Side-chain edits in a minibinder against a DUF2267 domain-containing protein

The target was a DUF2267 domain-containing protein from Chloroflexota.

Target sequence: MAEHPFNFEQIRHQAQENALAYLLASVVYFKEQGHSPHQFIAGLGNILAPGWKELKNHGAEVVMDTLALHIVSLGGTLVAKVGDDALAFATFAHLPPSDVLKSFGLTRNEADAIWDIFKPIATSLKLWYTWSREQDEVTFKLSRTRLLAE

Starting binder sequence: MKVDFDGLSPSQRNMMYLVVRDDKEVDEHAVEIAIKFAEQRLKNNPSARQMLEDLKKLREELKK

The predicted pose of the binder on its target:
């Protein structure tokens, strides 16, 4: 077995940073190509949706648990999460960090396109999905009933 | 209950987006879940107090 100088925490932390960086780099790339980052990030969600098929027939809270794991894995701080089969809310803070946004030359509004990745995933599970930002917090909503769109 | 978004404060609009369906009717179940959500947020975020107060008022209006 090949040896390396990295322990589990180093690898975990680097994986978190890589995942966020690669996703934000995709936003920069789409913007530079003259494409809508929102639309193209949602396209990535369509590609990922089959990987969530085991959650078919589960309620909004169960799907939100998986979504929350993804957000925490990107470095988000869980502020609140509640729900049941019909409806679930979750709020996260500190994502993306301001210094990371600056290093990519992205505004927070531009970087928030990354949350559209979950829309086709939710649709494939027959859930309505919205997200919204209020200062440093992003709130996610999953629902069996059709949601009011902004 | 139908909601008229004209005249709502920014805080009230944020609350309504949590609890209102696309037909602009308040979802009673959503109000109960949103209250629990606001209570959880309030433990570490005092800015949630306004939303919690407004949600409780909305819940009382729905009991009429």
């Amino acid at each position: 077995m090949a040896e390396h100088p990295f322990n589990f925490e180093q690898i975990r932390h680097q994986a978190q940073e890589n995942a966020l960086a690669y996703l934000l780099a995709s936003v920069v790339y789409f913007k530079e190509q003259g494409h809508s980052p929102h639309q193209f990030i949602a396209g990535l969600g369509n590609i990922l949706a089959p990987g969530w098929k085991e959650l078919k027939n589960h309620g909004a809270e169960v799907v939100m648990d998986t979504l929350a794991l993804h957000i925490v894995s990107l470095g988000g701080t869980l502020v609140a999460k509640v729900g049941d089969d019909a409806l679930a809310f979750a709020t996260f803070a500190h994502l993306p960090p301001s210094d990371v946004l600056k290093s990519f030359g992205l505004t927070r509004n531009e970087a928030d396109a990354i949350w559209d990745i979950f829309k086709p995933i939710a649709t494939s599970l027959k859930l309505w999905y919205t997200w919204s930002r209020e200062q440093d917090e992003v709130t996610f909503k999953l629902s069996r009933t059709r949601l009011l769109a902004e | 209950m139908k909601v008229d978004f004209d005249g709502l404060s920014p805080s009230q609009r944020n609350m309504m987006y949590l609890v209102v369906r696309d037909d602009k009717e308040v979802d009673e179940h959503a109000v109960e879940i949103a209250i629990k959500f606001a209570e959880q947020r309030l433990k570490n975020n005092p800015s949630a107090r306004q939303m919690l107060e407004d949600l409780k008022k909305l819940r009382e209006e729905l009991k009429k």

All structures and outcomes were computed rather than measured, with a model's scoring of the interface standing in for binding.

(1) The first candidate carried p.Phe37His in the binder's second helix, where phenylalanine had rested on target strand residues Ala80, Val82, Phe89, Ala90, Thr91 and Thr139. It was superior to the starting binder by the score and became the working design. Histidine kept the Ala80 and Phe89 contacts and hydrogen-bonded to Thr91, while binder Arg41 gained packing on target Val79 and a salt bridge to target Glu134. A smaller, polar ring probably suited a surface containing a threonine hydroxyl.

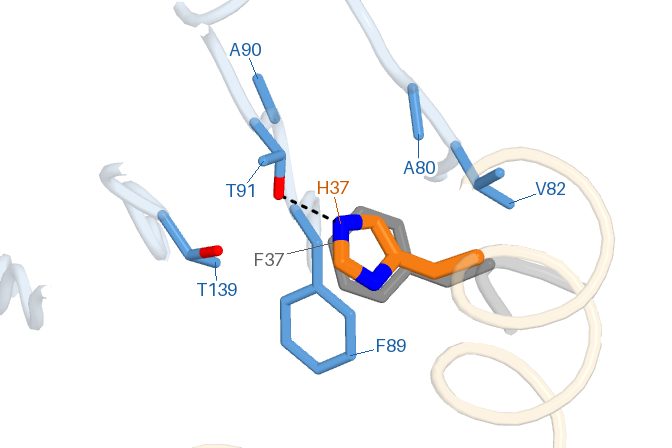
The p.Phe37His edit near target Ala80, Phe89 and Thr91, with the old side chain gray, the new one orange and target residues blue. Here and below, any dashes link polar atoms that lie close in one sampled model; the text follows the consensus of the predictions, so the two can differ.

(2) The edit p.Arg41Glu reversed the charge of a second-helix residue that had touched target Val79 and formed salt bridges with Glu134 and Glu137. By the score, this candidate was far inferior to the working design. No reliable binding arrangement was predicted, plausibly because the new carboxylate would face two like charges.

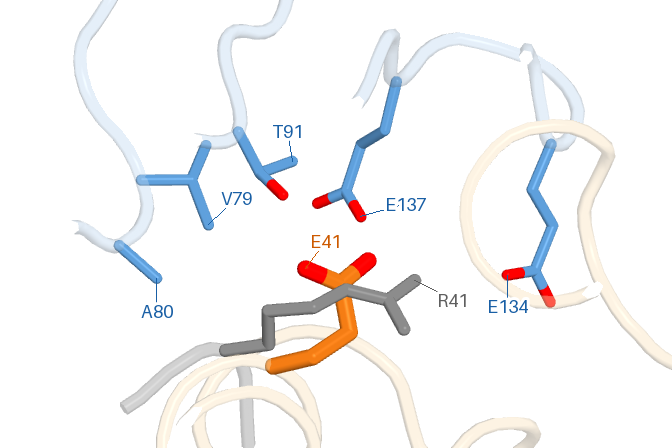
The p.Arg41Glu variant overlaid on the earlier pose, near target Val79, Glu134 and Glu137.

(3) This candidate combined p.Ile33Phe, p.His37Asp and p.Asn45Lys. Ile33 had lain against target Val82, Leu87 and Phe89; His37 had touched Ala80 and Phe89 and bonded to Thr91; and loop residue Asn45 had hydrogen-bonded to Glu137. The result was greatly inferior by the score. The binder could not be placed with confidence. Crowding at position 33 or a charge against nonpolar residues at 37 might have been responsible, but neither was tested alone.

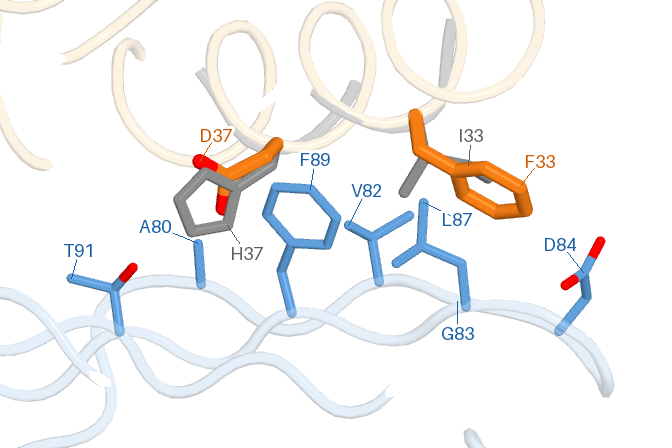
The p.Ile33Phe and p.His37Asp edits near target Val82, Leu87, Phe89 and Thr91.

(4) In the second helix, p.Gln40Met replaced a residue that had packed against target Ala80 and Val82 and hydrogen-bonded to the Lys81 backbone. The score ranked the candidate inferior. Methionine preserved the packing but lost the bond, suggesting that this stretch of target backbone favored a polar partner.

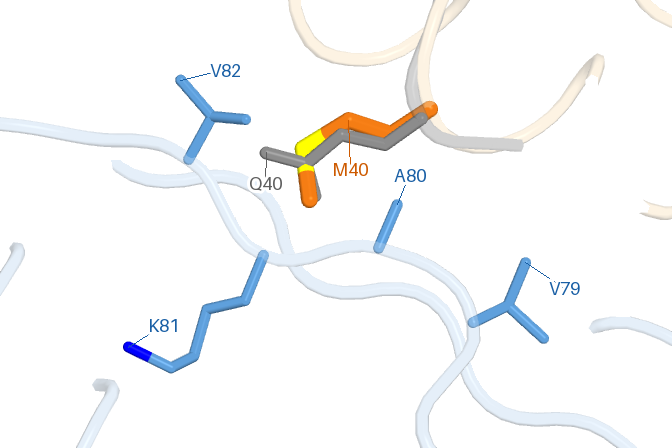
The p.Gln40Met edit near target Ala80, Lys81 and Val82.

(5) Next came p.Tyr17Arg, p.Arg21Gln and p.Gln40Arg. Tyr17, in the first helix, had contacted target Leu148 and Glu150 and made a backbone hydrogen bond with Lys141. Loop residue Arg21 had grazed target residues 146–148, and Gln40 had engaged Ala80, Lys81 and Val82. The combination proved inferior by the score. Arg17 formed a salt bridge with target Glu150 but left Leu148, Gln21 reached Ser143 and Thr145, and Arg40 kept its hydrogen bond but left Ala80. Binder Val20 also lost its backbone bond to target Leu148. These losses may have outweighed the new polar contacts, although no single edit could be blamed.

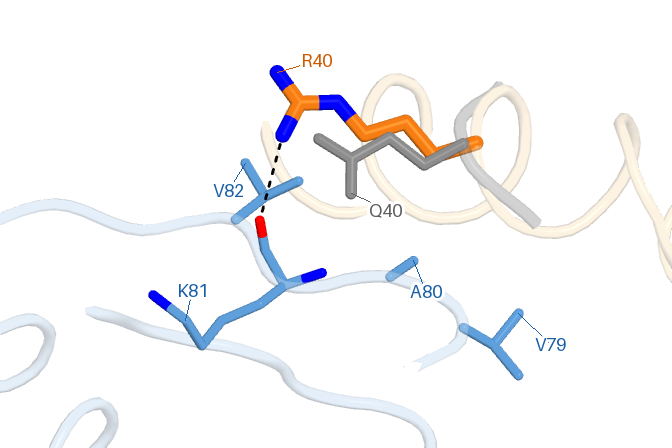
The p.Gln40Arg edit near target Ala80, Lys81 and Val82.

(6) The single edit p.Tyr17Trp enlarged the aromatic residue that had touched target Leu148, Glu150 and Lys141. Superior by the score, this candidate became the working design. Tryptophan retained those contacts, spread across target Thr130, Trp131, Ser132 and Thr139, and hydrogen-bonded to the backbone of Leu148 and Ala149. The broader ring appeared to bridge the target's strands and C-terminal tail, outweighing a contact lost between binder Ala34 and target Phe89.

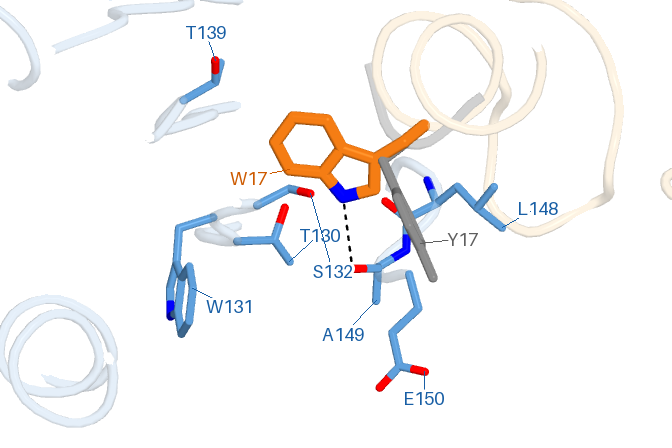
The p.Tyr17Trp edit near target Thr130, Trp131, Ser132, Leu148 and Glu150.

(7) The edits p.Val20Leu, p.Lys36Glu and p.Arg41Leu were made together. Loop residue Val20 had paired backbones with target Leu148, Lys36 had leaned on Val82, and Arg41 had touched Val79 and bridged Glu134 and Glu137. The score placed this candidate far below the working design. No dependable complex emerged. Removing the arginine's salt bridges was a likely contributor, though the other edits may also have mattered.

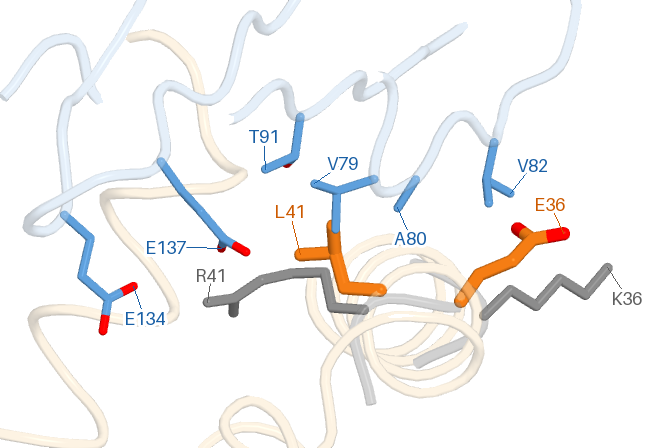
The p.Arg41Leu and p.Lys36Glu edits overlaid on the earlier pose, near target Val82, Glu134 and Glu137.

(8) With p.Ile33Val, a methyl group was removed from the second-helix residue lying on target Val82, Leu87 and Phe89. The candidate was comparable by the score and was not retained. Valine reached the same three residues, with small contact changes elsewhere, so either branched side chain seemed adequate for this hydrophobic patch.

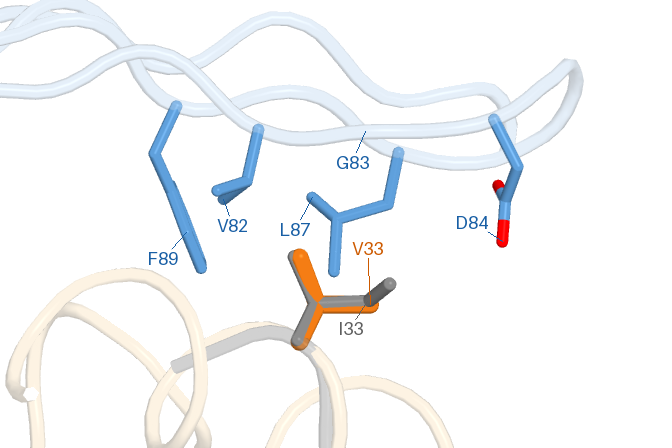
The p.Ile33Val edit near target Val82, Leu87 and Phe89.

(9) In the third helix, p.Ser47Lys lengthened a residue that had made no persistent contact with the target. The score was essentially unchanged, and the working design stood. Lysine hydrogen-bonded to target Gln135, but such a peripheral bond probably offered little over bonding to water.

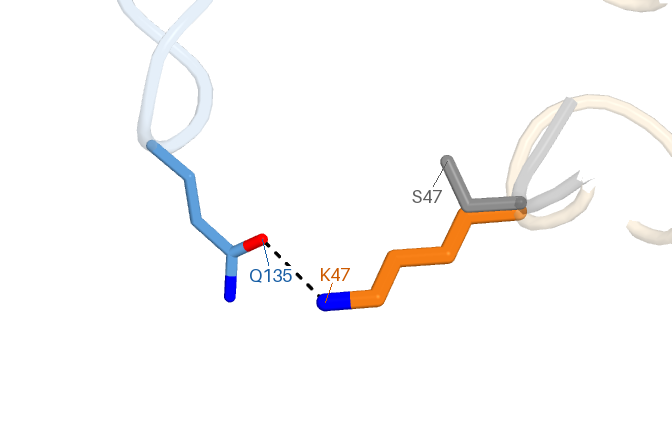
The p.Ser47Lys edit near target Gln135.

(10) Another candidate joined p.Leu18Met, p.Ile33Val and p.Asn44Arg. Leu18, in the first helix, had rested on target Phe89, and Ile33 on Val82, Leu87 and Phe89; Asn44, ending the second helix, had lacked a stable partner. The score judged it superior, and all three edits entered the working design. Met18 stayed on target Phe89, Val33 kept Leu87 and Phe89, Arg44 reached Val79, and binder Trp17 gained a hydrogen bond to target Thr130. Because p.Ile33Val alone had been neutral, the benefit probably involved one or both of the other edits.

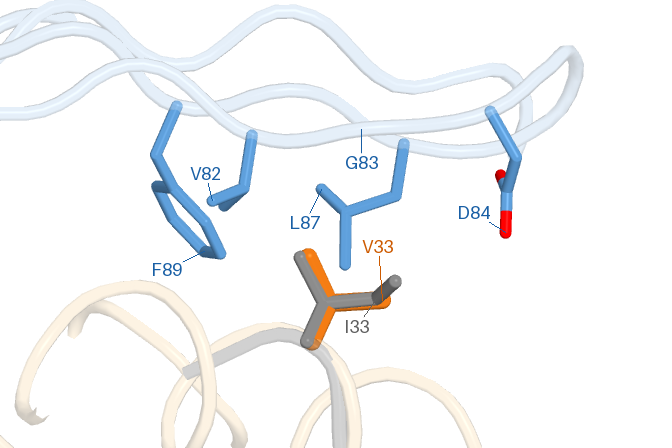
The p.Ile33Val edit near target Val82, Leu87 and Phe89.

(11) The edits p.Phe5Arg, p.Lys36Phe and p.Arg41Ala were then combined. Loop residue Phe5 had packed against target Leu148, Lys36 had only brushed Val82, and Arg41 had contacted Val79, Glu134 and Glu137. This candidate was inferior by a wide margin on the score. Its position on the target was uncertain. Losing both an aromatic contact and the salt bridges could explain this, but their shares were unresolved.

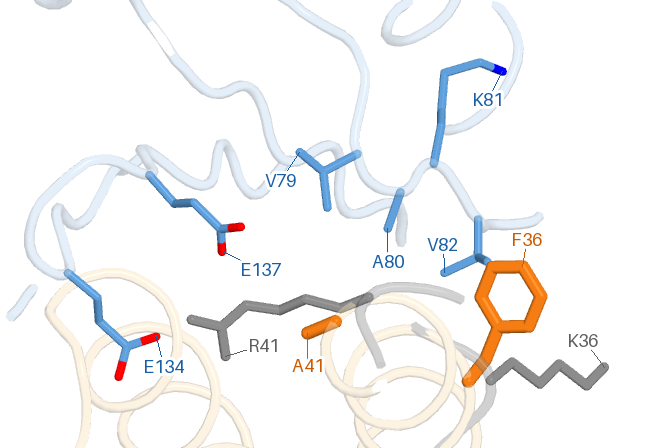
The p.Arg41Ala and p.Lys36Phe edits overlaid on the earlier pose, near target Val82, Glu134 and Glu137.

(12) The edit p.Asp22Glu extended a loop residue that had held target Arg146 through packing, a salt bridge and a bond between backbones. The score scarcely distinguished it from the working design, which was kept. Glutamate reproduced all three interactions, suggesting that the flexible arginine accommodated either acid.

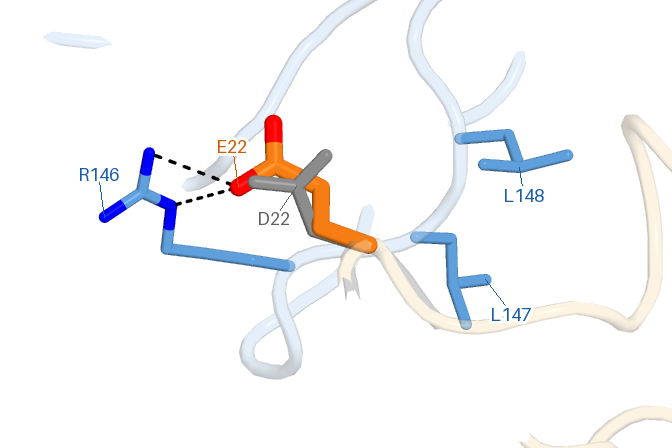
The p.Asp22Glu edit near target Arg146, Leu147 and Leu148.

(13) In the second helix, p.Ala30Lys replaced a small residue in marginal contact with target Leu87. The outcome was far inferior by the score. Lysine packed against Leu87, but the binder shifted: its Met15 and Met18 found new contacts, while its Phe5 left target Leu148 and its Trp17 left target Thr130. The long, charged side chain probably could not fit without displacing the binder.

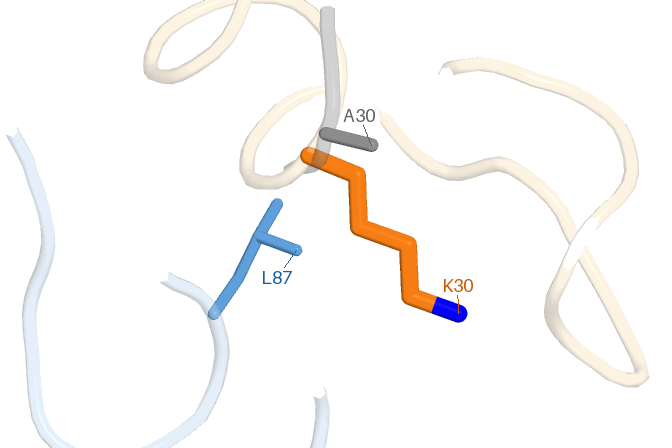
The p.Ala30Lys edit near target Leu87.

(14) The edit p.Asn14His altered a first-helix residue that had hydrogen-bonded to target Ser132 and Glu134. Neither superior nor inferior by the score, it was set aside. Histidine kept the Ser132 bond and packed on Glu134 without bonding to it, implying that the latter bond was dispensable here.

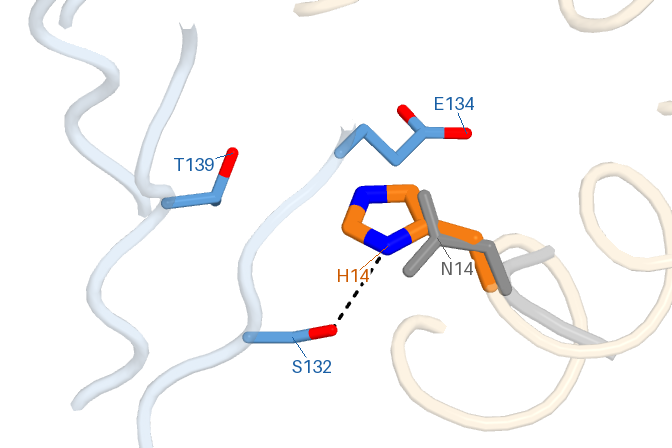
The p.Asn14His edit near target Ser132 and Glu134.

(15) With p.Ala30Gly, the binder lost the methyl group that had skimmed target Leu87. The candidate scored as inferior to the working design. Glycine remained barely in reach of Leu87, and although binder Met18 gained a backbone bond to target Lys141, binder Trp17, Val20 and Arg21 each lost an interaction with the target's tail. Local contacts did not explain the decline; glycine may have loosened the helix.

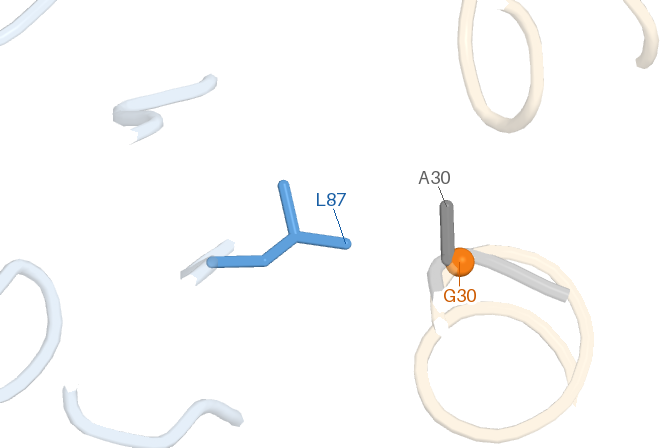
The p.Ala30Gly edit near target Leu87.

(16) This candidate carried p.Arg21Asn, p.Lys24Leu and p.Arg41Trp. Loop residues Arg21 and Lys24 had lain against target Leu147 and Leu148, respectively, and Arg41 had engaged Val79, Glu134 and Glu137. It was inferior by the score and was discarded. Both new loop residues only grazed the tail. Trp41 covered target Val79, Thr91 and Glu137 and hydrogen-bonded to Glu137, perhaps partly compensating for the salt bridges, but the three edits could not be separated.

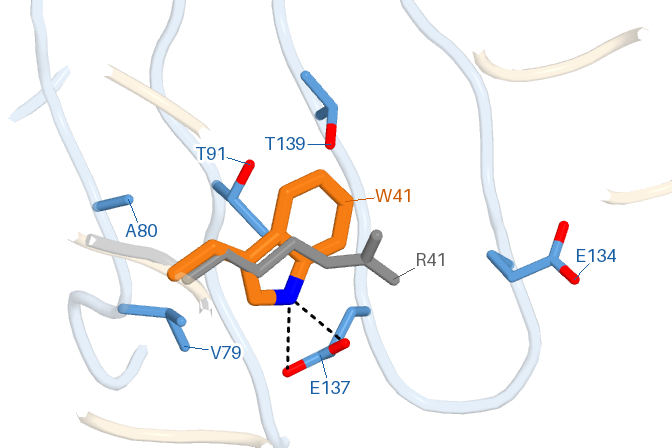
The p.Arg41Trp edit near target Val79, Thr91, Glu134 and Glu137.

The best design was candidate 10, carrying p.Tyr17Trp, p.Leu18Met, p.Ile33Val, p.Phe37His and p.Asn44Arg. It was far superior to the starting binder by the score, and its interface was predicted with confidence.

Final binder sequence: MKVDFDGLSPSQRNMMWMVVRDDKEVDEHAVEVAIKHAEQRLKRNPSARQMLEDLKKLREELKK

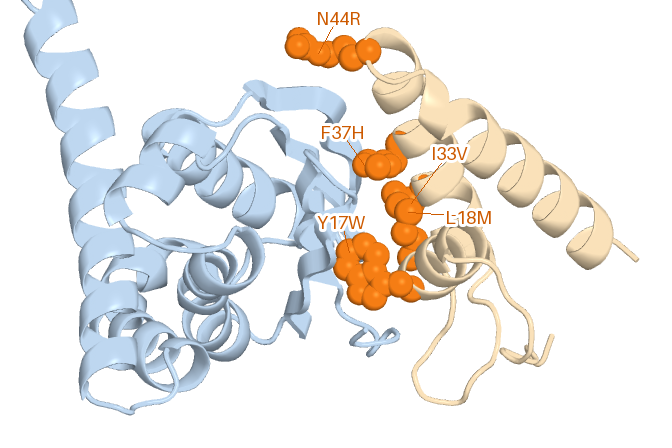
The final complex, with the target pale blue, the binder pale orange and side chains differing from the start shown as orange spheres.

The predictions favored a binder that covered the target's strands while holding its C-terminal tail. On the strands, they favored histidine at binder position 37 beside target Thr91, glutamine at 40 for the Lys81 backbone, and arginine at 41 facing Glu134 and Glu137. Isoleucine or valine at 33 suited the target's Leu87 and Phe89 patch, with alanine nearby at 30; Met18 and Arg44 were supported only in combination. Toward the tail, the predictions favored tryptophan at 17 and accepted either acid at 22 opposite target Arg146, while binder Phe5 and Val20 held target Leu148 but were never tested singly. They disfavored lysine or glycine at 30, methionine at 40 and, strongly, a negative charge at 41; every candidate lacking Arg41 was inferior.